The target is a DUF2188 domain-containing protein from Frankia.

Target sequence: MANHKVYRVVPKGGWWQIRHEESFISTHRAKDEGVSIAQKLAIKNQPSQLLLQRADGTTETEWTYDEDQLAPKV

Starting nanobody, numbered sequentially along the chain: QVQLQESGGGTVQPGGSLKLSCSAAPELFTSNYVHGWFRQAPGQEREFVAGIFLDDGDTYYADSVKGRFTISRDNAMNAVYLQMNSVKAEDTAVYYCAAERLGPNSGSGRRFSYWGQGTQVTVSS

Folding the sequences together gives this model.
Amino acid sequence: MANHKVYRVVPKGGWWQIRHEESFISTHRAKDEGVSIAQKLAIKNQPSQLLLQRADGTTETEWTYDEDQLAPKV
Amino acid sequence: QVQLQESGGGTVQPGGSLKLSCSAAPELFTSNYVHGWFRQAPGQEREFVAGIFLDDGDTYYADSVKGRFTISRDNAMNAVYLQMNSVKAEDTAVYYCAAERLGPNSGSGRRFSYWGQGTQVTVSS
């Protein structure tokens, strides 16, 4: 993962923020919308990871996009 | 009930062109879906070829096909196409169309959830 771009969807103040590394990208009212938009960004900027985070900073779900190599996930 | 169905496969000479079609059930052809083409040659793993986002029509490609293949769509026909130009012997494969819904419930890093049956493309002189 050292060369993967990292995107995060973070719940904050009743909203869902999309970040790239530590940089803010956008904020969304709905979790589904926030995740979908973050996925599109990550897919367009492969190789990448997307982390859906909980309020306490733990990761709920992780996606890895590296379709040139089709890395399988368990 | 077939949800995705490919057509247009056949034999083409090296350097030639061929256009593949994928007909999608209406429930798979909404703005929150991404559609793609994959291929599998004998003895090889299935590999990604091209994808298209249905919300804005933006596209992305495997490096091996950039500049030669074009993915497109027809919203009125619920169809996705793969225009194959300048084909090479290594493009010989079964081509599959696929679809996936975006959102928190989509599979983590895995292949698309919906698949067609495949159509054979053979590049031979």

All structures and binding effects described here, however plausible, are computed rather than measured.

## Mutant 1

Two CDR3 residues change, leucine 102 to glutamine and serine 106 to tyrosine. Leu102 rests against target Ser36 and Gln39, while Ser106 hydrogen-bonds to target Gln39 and Trp63. Binding-wise, the mutant is predicted to be impaired, and the starting design is kept. No reliable complex emerges. Lost hydrophobic packing or crowding by the tyrosine could be responsible.

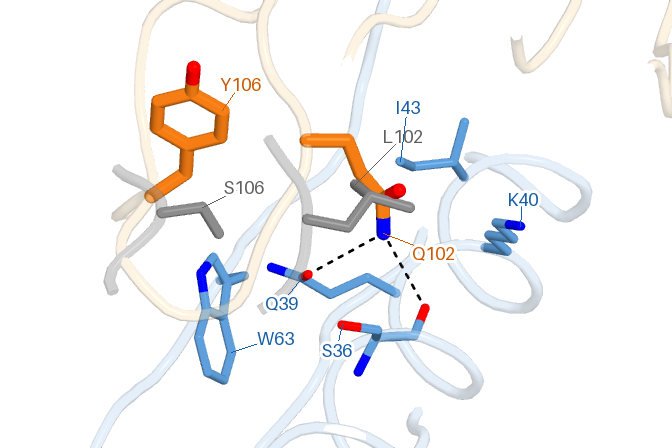
Leucine 102 to glutamine and serine 106 to tyrosine near target Ser36, Gln39 and Trp63, with old side chains gray, new ones orange and target residues blue. In every panel, a dashed line is a polar contact in that particular model; some don't hold up in repeat predictions, and the text doesn't count them.

## Mutant 2

The substitutions are aspartate 58 to glutamine in CDR2 and glycine 109 to isoleucine in CDR3. Asp58 forms a salt bridge with target Lys44, and Gly109 grazes target Trp63 and Thr64. As far as predicted binding goes, the pair is detrimental and is dropped. The nanobody cannot be placed with confidence, perhaps because a charge pair is lost or a branched side chain restricts the loop.

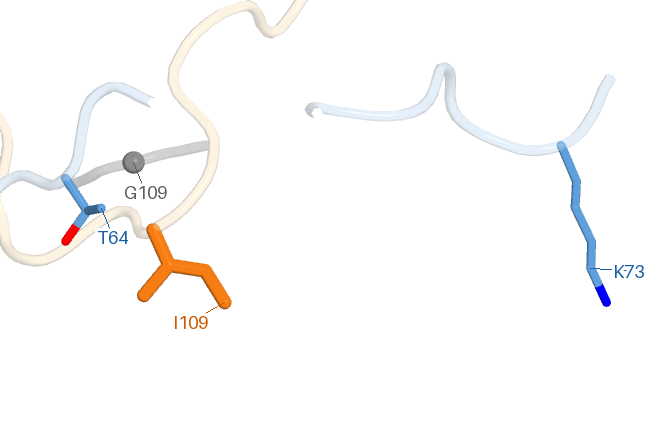
Glycine 109 to isoleucine, with target Thr64 and Lys73.

## Mutant 3

Serine 108 to glycine removes a CDR3 side chain that only brushes target Glu62 and Trp63. In the presence of this substitution, modelled binding appears essentially unaffected, so the starting design stays. Gly108 remains in faint contact with Trp63, and binder Asp58 now also lies against target Lys44. The serine side chain seems to contribute little.

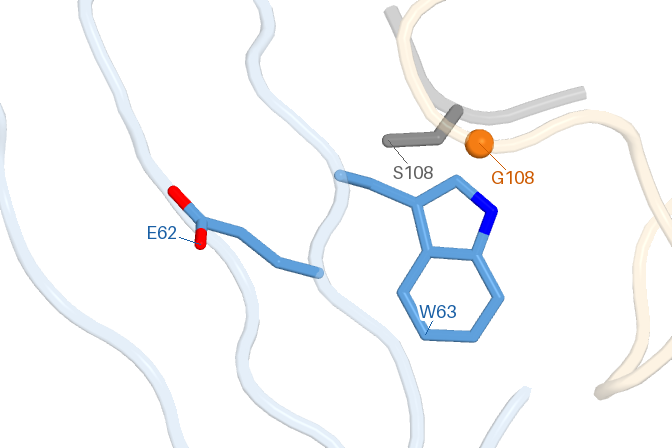
Serine 108 to glycine, with target Glu62 and Trp63.

## Mutant 4

This mutant combines aspartate 55 to serine in CDR2 with serine 113 to alanine in CDR3. Asp55 lies against target Lys40 and forms a salt bridge with it, whereas Ser113 has no lasting target contact. In silico, affinity improves over the starting design, and this becomes the best design so far.

Neither new residue engages the target steadily. Binder Asp58 takes over the packing and salt bridge with Lys40, while binder Gly103 loses a backbone hydrogen bond to target Ser36. With binder Asp56 also nearby, three carboxylates may have been more than these lysines could balance, although the gain cannot be assigned to either substitution alone.

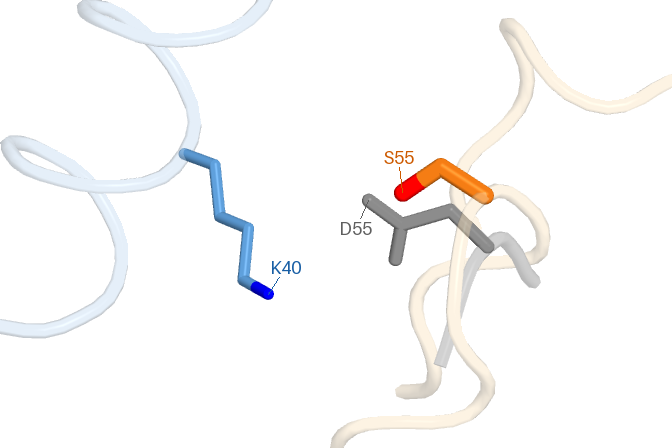
Aspartate 55 to serine, with target Lys40.

## Mutant 5

Leucine 102 to threonine and glycine 103 to threonine alter neighbouring CDR3 positions. Leu102 covers target Ser36 and Gln39, and the Gly103 backbone hydrogen-bonds to Gln39. Binding-wise, the mutant is predicted to be severely impaired, and it is discarded. No dependable binding mode is found. Two β-branched residues may distort the loop where it meets the target helix.

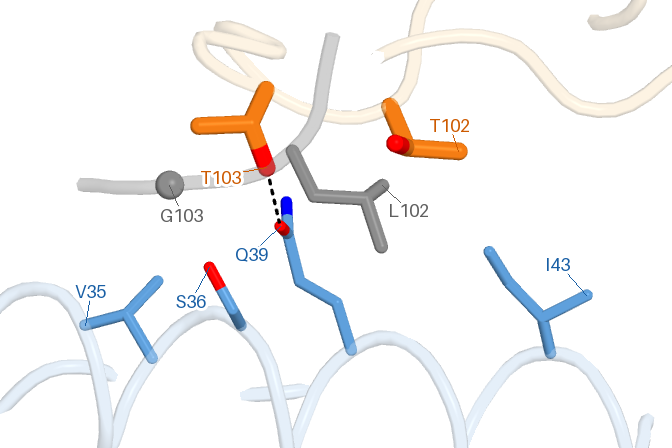
Leucine 102 and glycine 103 each changed to threonine, with target Val35, Ser36, Gln39 and Ile43.

## Mutant 6

Glycine 103 to leucine adds a side chain where the CDR3 backbone bonds to target Gln39. As far as computed binding goes, the substitution is detrimental and is not retained.

The nanobody shifts, leaving Leu103 only skimming target Gln39 and Trp63. Binder Leu102 leaves target Ser36, and binder Ser106 loses hydrogen bonds to Gln39 and Trp63. Binder Tyr60 and Phe112 reach target Glu67, but binder Glu100 also approaches that like charge. Glycine probably allows a close approach that a side chain obstructs.

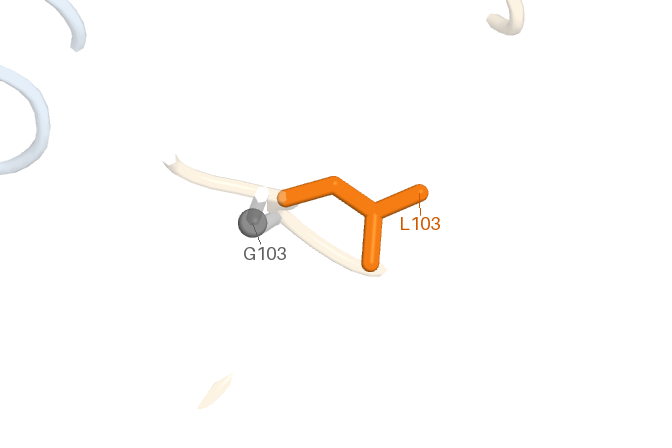
Glycine 103 to leucine, with the earlier binder superimposed on the new pose and no target residue near enough to draw.

## Mutant 7

Phenylalanine 53 to aspartate in CDR2 accompanies glycine 103 to tryptophan in CDR3. Phe53 sits against target Lys40, Ile43 and Lys44, and Gly103 bonds to target Gln39. In the presence of both substitutions, predicted binding appears greatly diminished, and neither is kept. The complex has no well-defined arrangement. Aspartate could complement the lysines, but probably cannot replace a ring covering their aliphatic stems and Ile43. Tryptophan may also crowd position 103.

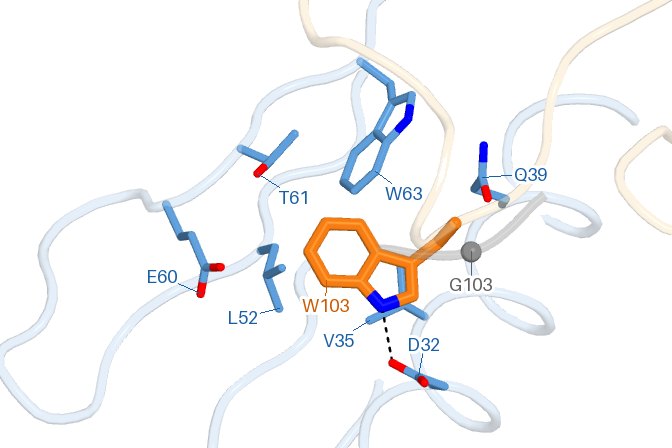
Glycine 103 to tryptophan, with target Asp32, Val35, Gln39 and Trp63.

## Mutant 8

Both substitutions fall in CDR2: phenylalanine 53 to tyrosine and aspartate 58 to glutamine. Phe53 contacts target Lys40, Ile43 and Lys44, and Asp58 now forms salt bridges with both lysines. In silico, affinity declines sharply relative to the best design so far, which stands. No trustworthy pose results. The lost charge is a likely cause, though the added hydroxyl may also fit poorly.

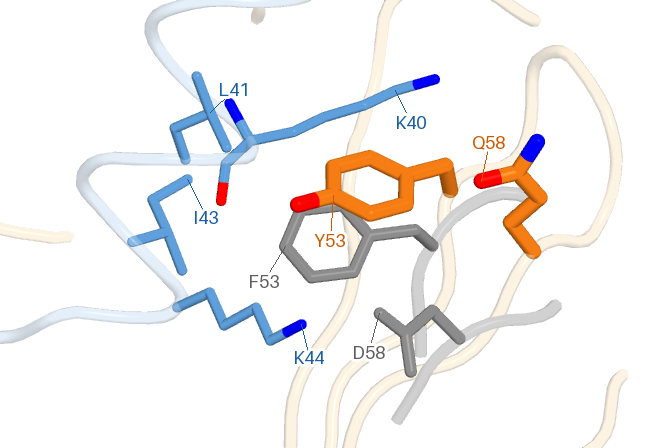
Phenylalanine 53 to tyrosine and aspartate 58 to glutamine, with target Lys40, Ile43 and Lys44.

## Mutant 9

Aspartate 58 to asparagine keeps the shape but removes the charge of the CDR2 residue bridging target Lys40 and Lys44. Binding-wise, the mutant is predicted to be strongly impaired and is set aside. Asn58 makes just a hydrogen bond to Lys44. This isolated change suggests that the negative charge itself matters, consistent with both mutants carrying glutamine here.

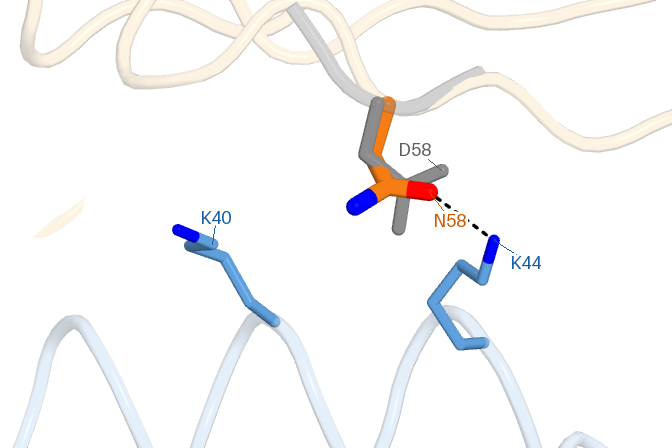
Aspartate 58 to asparagine, with target Lys40 and Lys44.

## Mutant 10

Phenylalanine 53 to glutamate in CDR2 is paired with proline 104 to methionine in CDR3. Phe53 lies across target Lys40, Ile43 and Lys44, while Pro104 nestles against target Lys31, Asp32 and Val35. As far as modelled binding goes, the pair is highly detrimental and is dropped. The nanobody's placement is uncertain. Losing the aromatic surface, the rigidity of proline, or both could explain the decline.

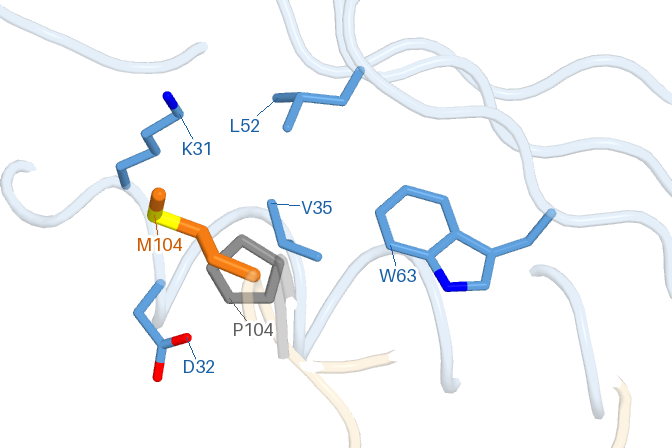
Proline 104 to methionine, with target Lys31, Asp32, Val35 and Trp63.

## Mutant 11

Glutamate 100 to methionine replaces a CDR3 residue with no persistent target contact. In the presence of this substitution, predicted binding appears greatly enhanced, and the mutant becomes the best design so far.

Met100 settles against target Leu70. Further along CDR3, the backbones of Ser108 and Gly109 gain hydrogen bonds to target Trp63 and Tyr65, respectively, and Arg110 bonds to the backbone of target Glu62. Binder Ser106 gives up hydrogen bonds to target Gln39 and Trp63. Replacing a carboxylate with a flexible nonpolar chain probably suits Leu70, eases repulsion from the nearby acidic stretch, and lets the loop align with the target strand.

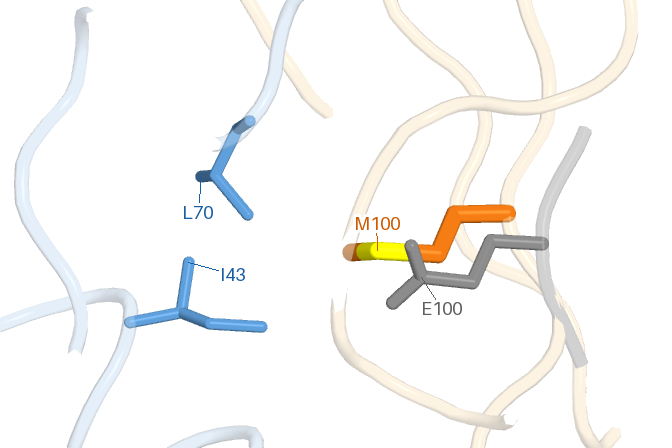
Glutamate 100 to methionine, with target Ile43 and Leu70.

## Mutant 12

The substitutions are tyrosine 60 to leucine in CDR2 and arginine 111 to histidine in CDR3. Tyr60 leans on target Ile43 and Lys44, and Arg111 on target Leu70 and Pro72. In silico, affinity falls far below that of the best design so far, which is retained.

Leu60 makes only glancing contacts, whereas His111 keeps both partners and adds target Gln69. The hydrogen bonds from binder residues 108–110 disappear, and gains elsewhere, including a salt bridge from framework Glu45 to target Lys73, evidently do not compensate. Leucine may be too small to cover the helix, but the two effects are not separated.

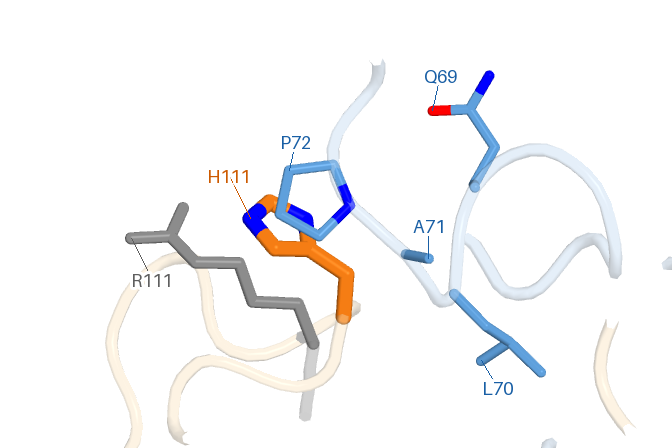
Arginine 111 to histidine, with target Gln69, Leu70 and Pro72.

## Mutant 13

CDR3 receives glycine 109 to alanine and phenylalanine 112 to threonine. Gly109 bonds through its backbone to target Tyr65. Phe112 both contacts target Leu70 and shares a backbone hydrogen bond with it. Binding-wise, the mutant is predicted to be severely impaired and is not carried forward.

Neither new residue holds the target, and the pose moves. Binder Met100 and Leu102 meet target Ile43, which binder Tyr60 leaves. The loop has probably lost two anchors at once.

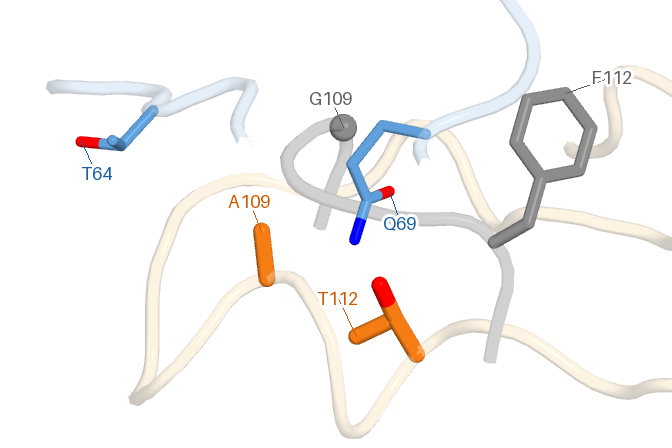
Glycine 109 to alanine and phenylalanine 112 to threonine, with target Thr64 and Gln69 and the earlier binder superimposed on the new pose.

## Mutant 14

Leucine 102 to phenylalanine and phenylalanine 112 to isoleucine both lie in CDR3. Leu102 touches target Ser36 and Gln39, while Phe112 holds target Leu70 through side chain and backbone. As far as computed binding goes, the pair is detrimental and is discarded.

In a displaced pose, Phe102 contacts target Ile43 instead, and binder Tyr60 loses that partner. Ile112 still touches Leu70 but lacks the backbone bond. Both positions remain hydrophobic, which suggests that shape matters too.

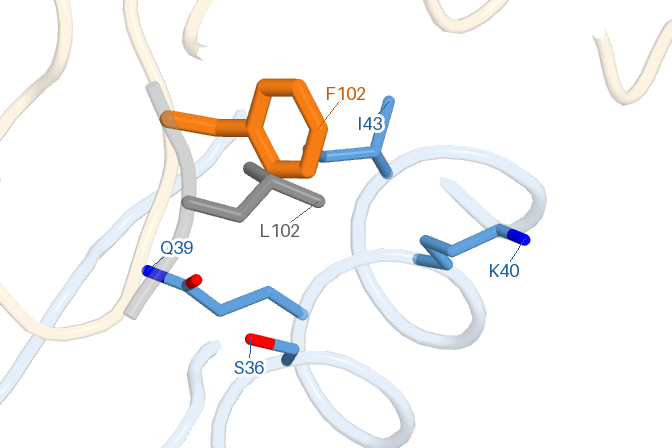
Leucine 102 to phenylalanine, with target Ser36, Gln39, Lys40 and Ile43.

## Mutant 15

Aspartate 56 to tyrosine changes a CDR2 residue that forms a salt bridge with target Lys40. In the presence of this substitution, modelled binding appears much diminished, and the aspartate stays.

Tyr56 hardly reaches Lys40. Binder Asp58 loses its packing against target Lys44, and binder Ser108 and Gly109 lose their backbone bonds to the strand. The salt bridge may steady the whole binding orientation.

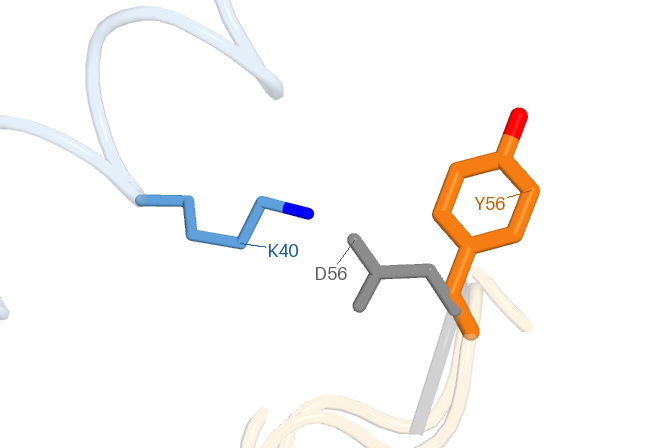
Aspartate 56 to tyrosine, with target Lys40.

## Mutant 16

This mutant carries glycine 109 to aspartate and arginine 110 to tryptophan in CDR3. Gly109 bonds to target Tyr65, while Arg110 lies along target Trp63 and bonds to the backbone of target Glu62. In silico, affinity declines steeply from the best design so far, and neither substitution is adopted.

Asp109 has no stable contact. Trp110 touches target Trp63 and Gln69, but the Glu62 bond is gone. Binder Ser108 loses its bond to Trp63, while Ser106 regains its earlier hydrogen bonds. Exchanging a positive charge for a negative one probably suits this acidic region poorly, and the loop may also need glycine's flexibility.

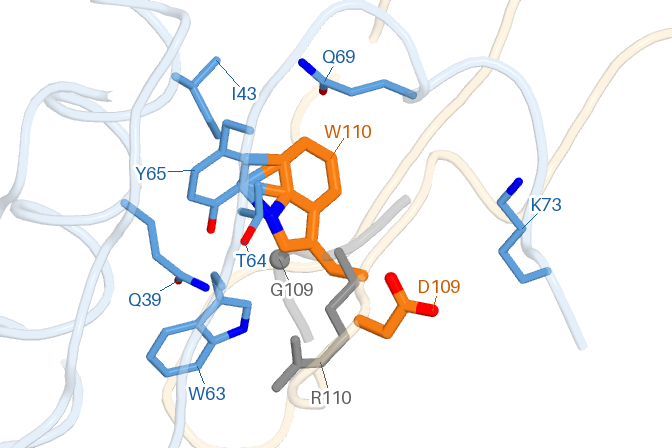
Glycine 109 to aspartate and arginine 110 to tryptophan, with target Trp63, Thr64, Tyr65 and Gln69.

## Mutant 17

Leucine 102 to phenylalanine is combined with glycine 109 to phenylalanine in CDR3. Leu102 rests on target Ser36 and Gln39, and Gly109 bonds to target Tyr65. Binding-wise, the mutant is predicted to be greatly impaired and is dropped.

The pose shifts, with Phe102 again against target Ile43 and Phe109 only brushing target Thr64 and Tyr65. The hydrogen bonds from binder residues 108–110 are lost. Every replacement of Gly109 accompanies a predicted decline, suggesting that side chains disturb the loop there, although none is tested alone.

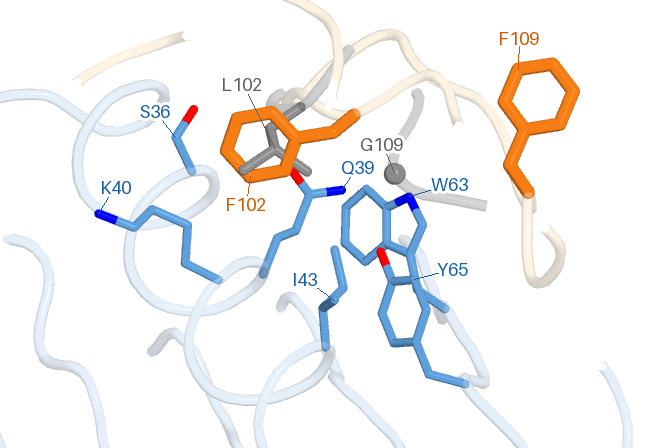
Leucine 102 and glycine 109 each changed to phenylalanine, with target Ser36, Gln39, Ile43, Trp63 and Tyr65.

## Final design and target preferences

The best design overall is mutant 11, carrying aspartate 55 to serine, glutamate 100 to methionine and serine 113 to alanine. Its interface is confidently modelled, and its predicted binding far exceeds that of the starting design.

Final sequence: QVQLQESGGGTVQPGGSLKLSCSAAPELFTSNYVHGWFRQAPGQEREFVAGIFLSDGDTYYADSVKGRFTISRDNAMNAVYLQMNSVKAEDTAVYYCAAMRLGPNSGSGRRFAYWGQGTQVTVSS

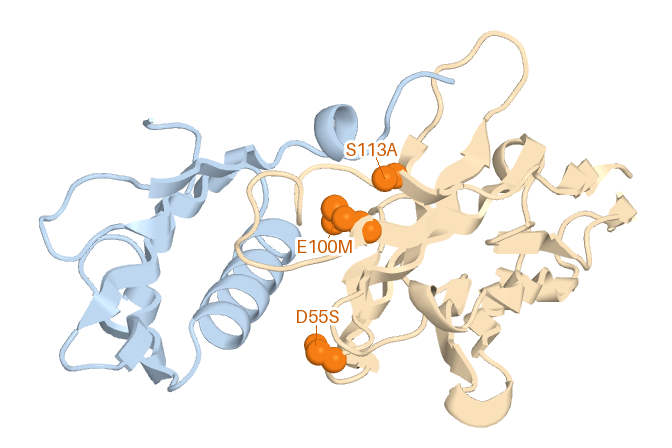
The final complex, with the target pale blue, the binder pale orange and side chains that differ from the start as orange spheres.

Along the target helix, the predictions favor aspartates at binder positions 56 and 58 facing Lys40 and Lys44, with Phe53 and Tyr60 covering Ile43 and the lysine stems. They also favor keeping the compact Leu102–Gly103–Pro104 segment against the helix from Lys31 to Gln39.

At the target strand from Glu62 to Tyr65, they favor backbone hydrogen bonds from binder positions 108 and 109, with glycine at 109 and arginine at 110. Around target Leu70, they favor nonpolar packing from Met100 and Phe112, with Arg111 alongside.

The changes to avoid, by these predictions, are neutralizing Asp56 or Asp58, adding bulk at Gly103 and leaving a carboxylate at position 100. Replacing Phe53, Leu102 or Gly109 also looks unfavorable, though that evidence comes only from paired substitutions.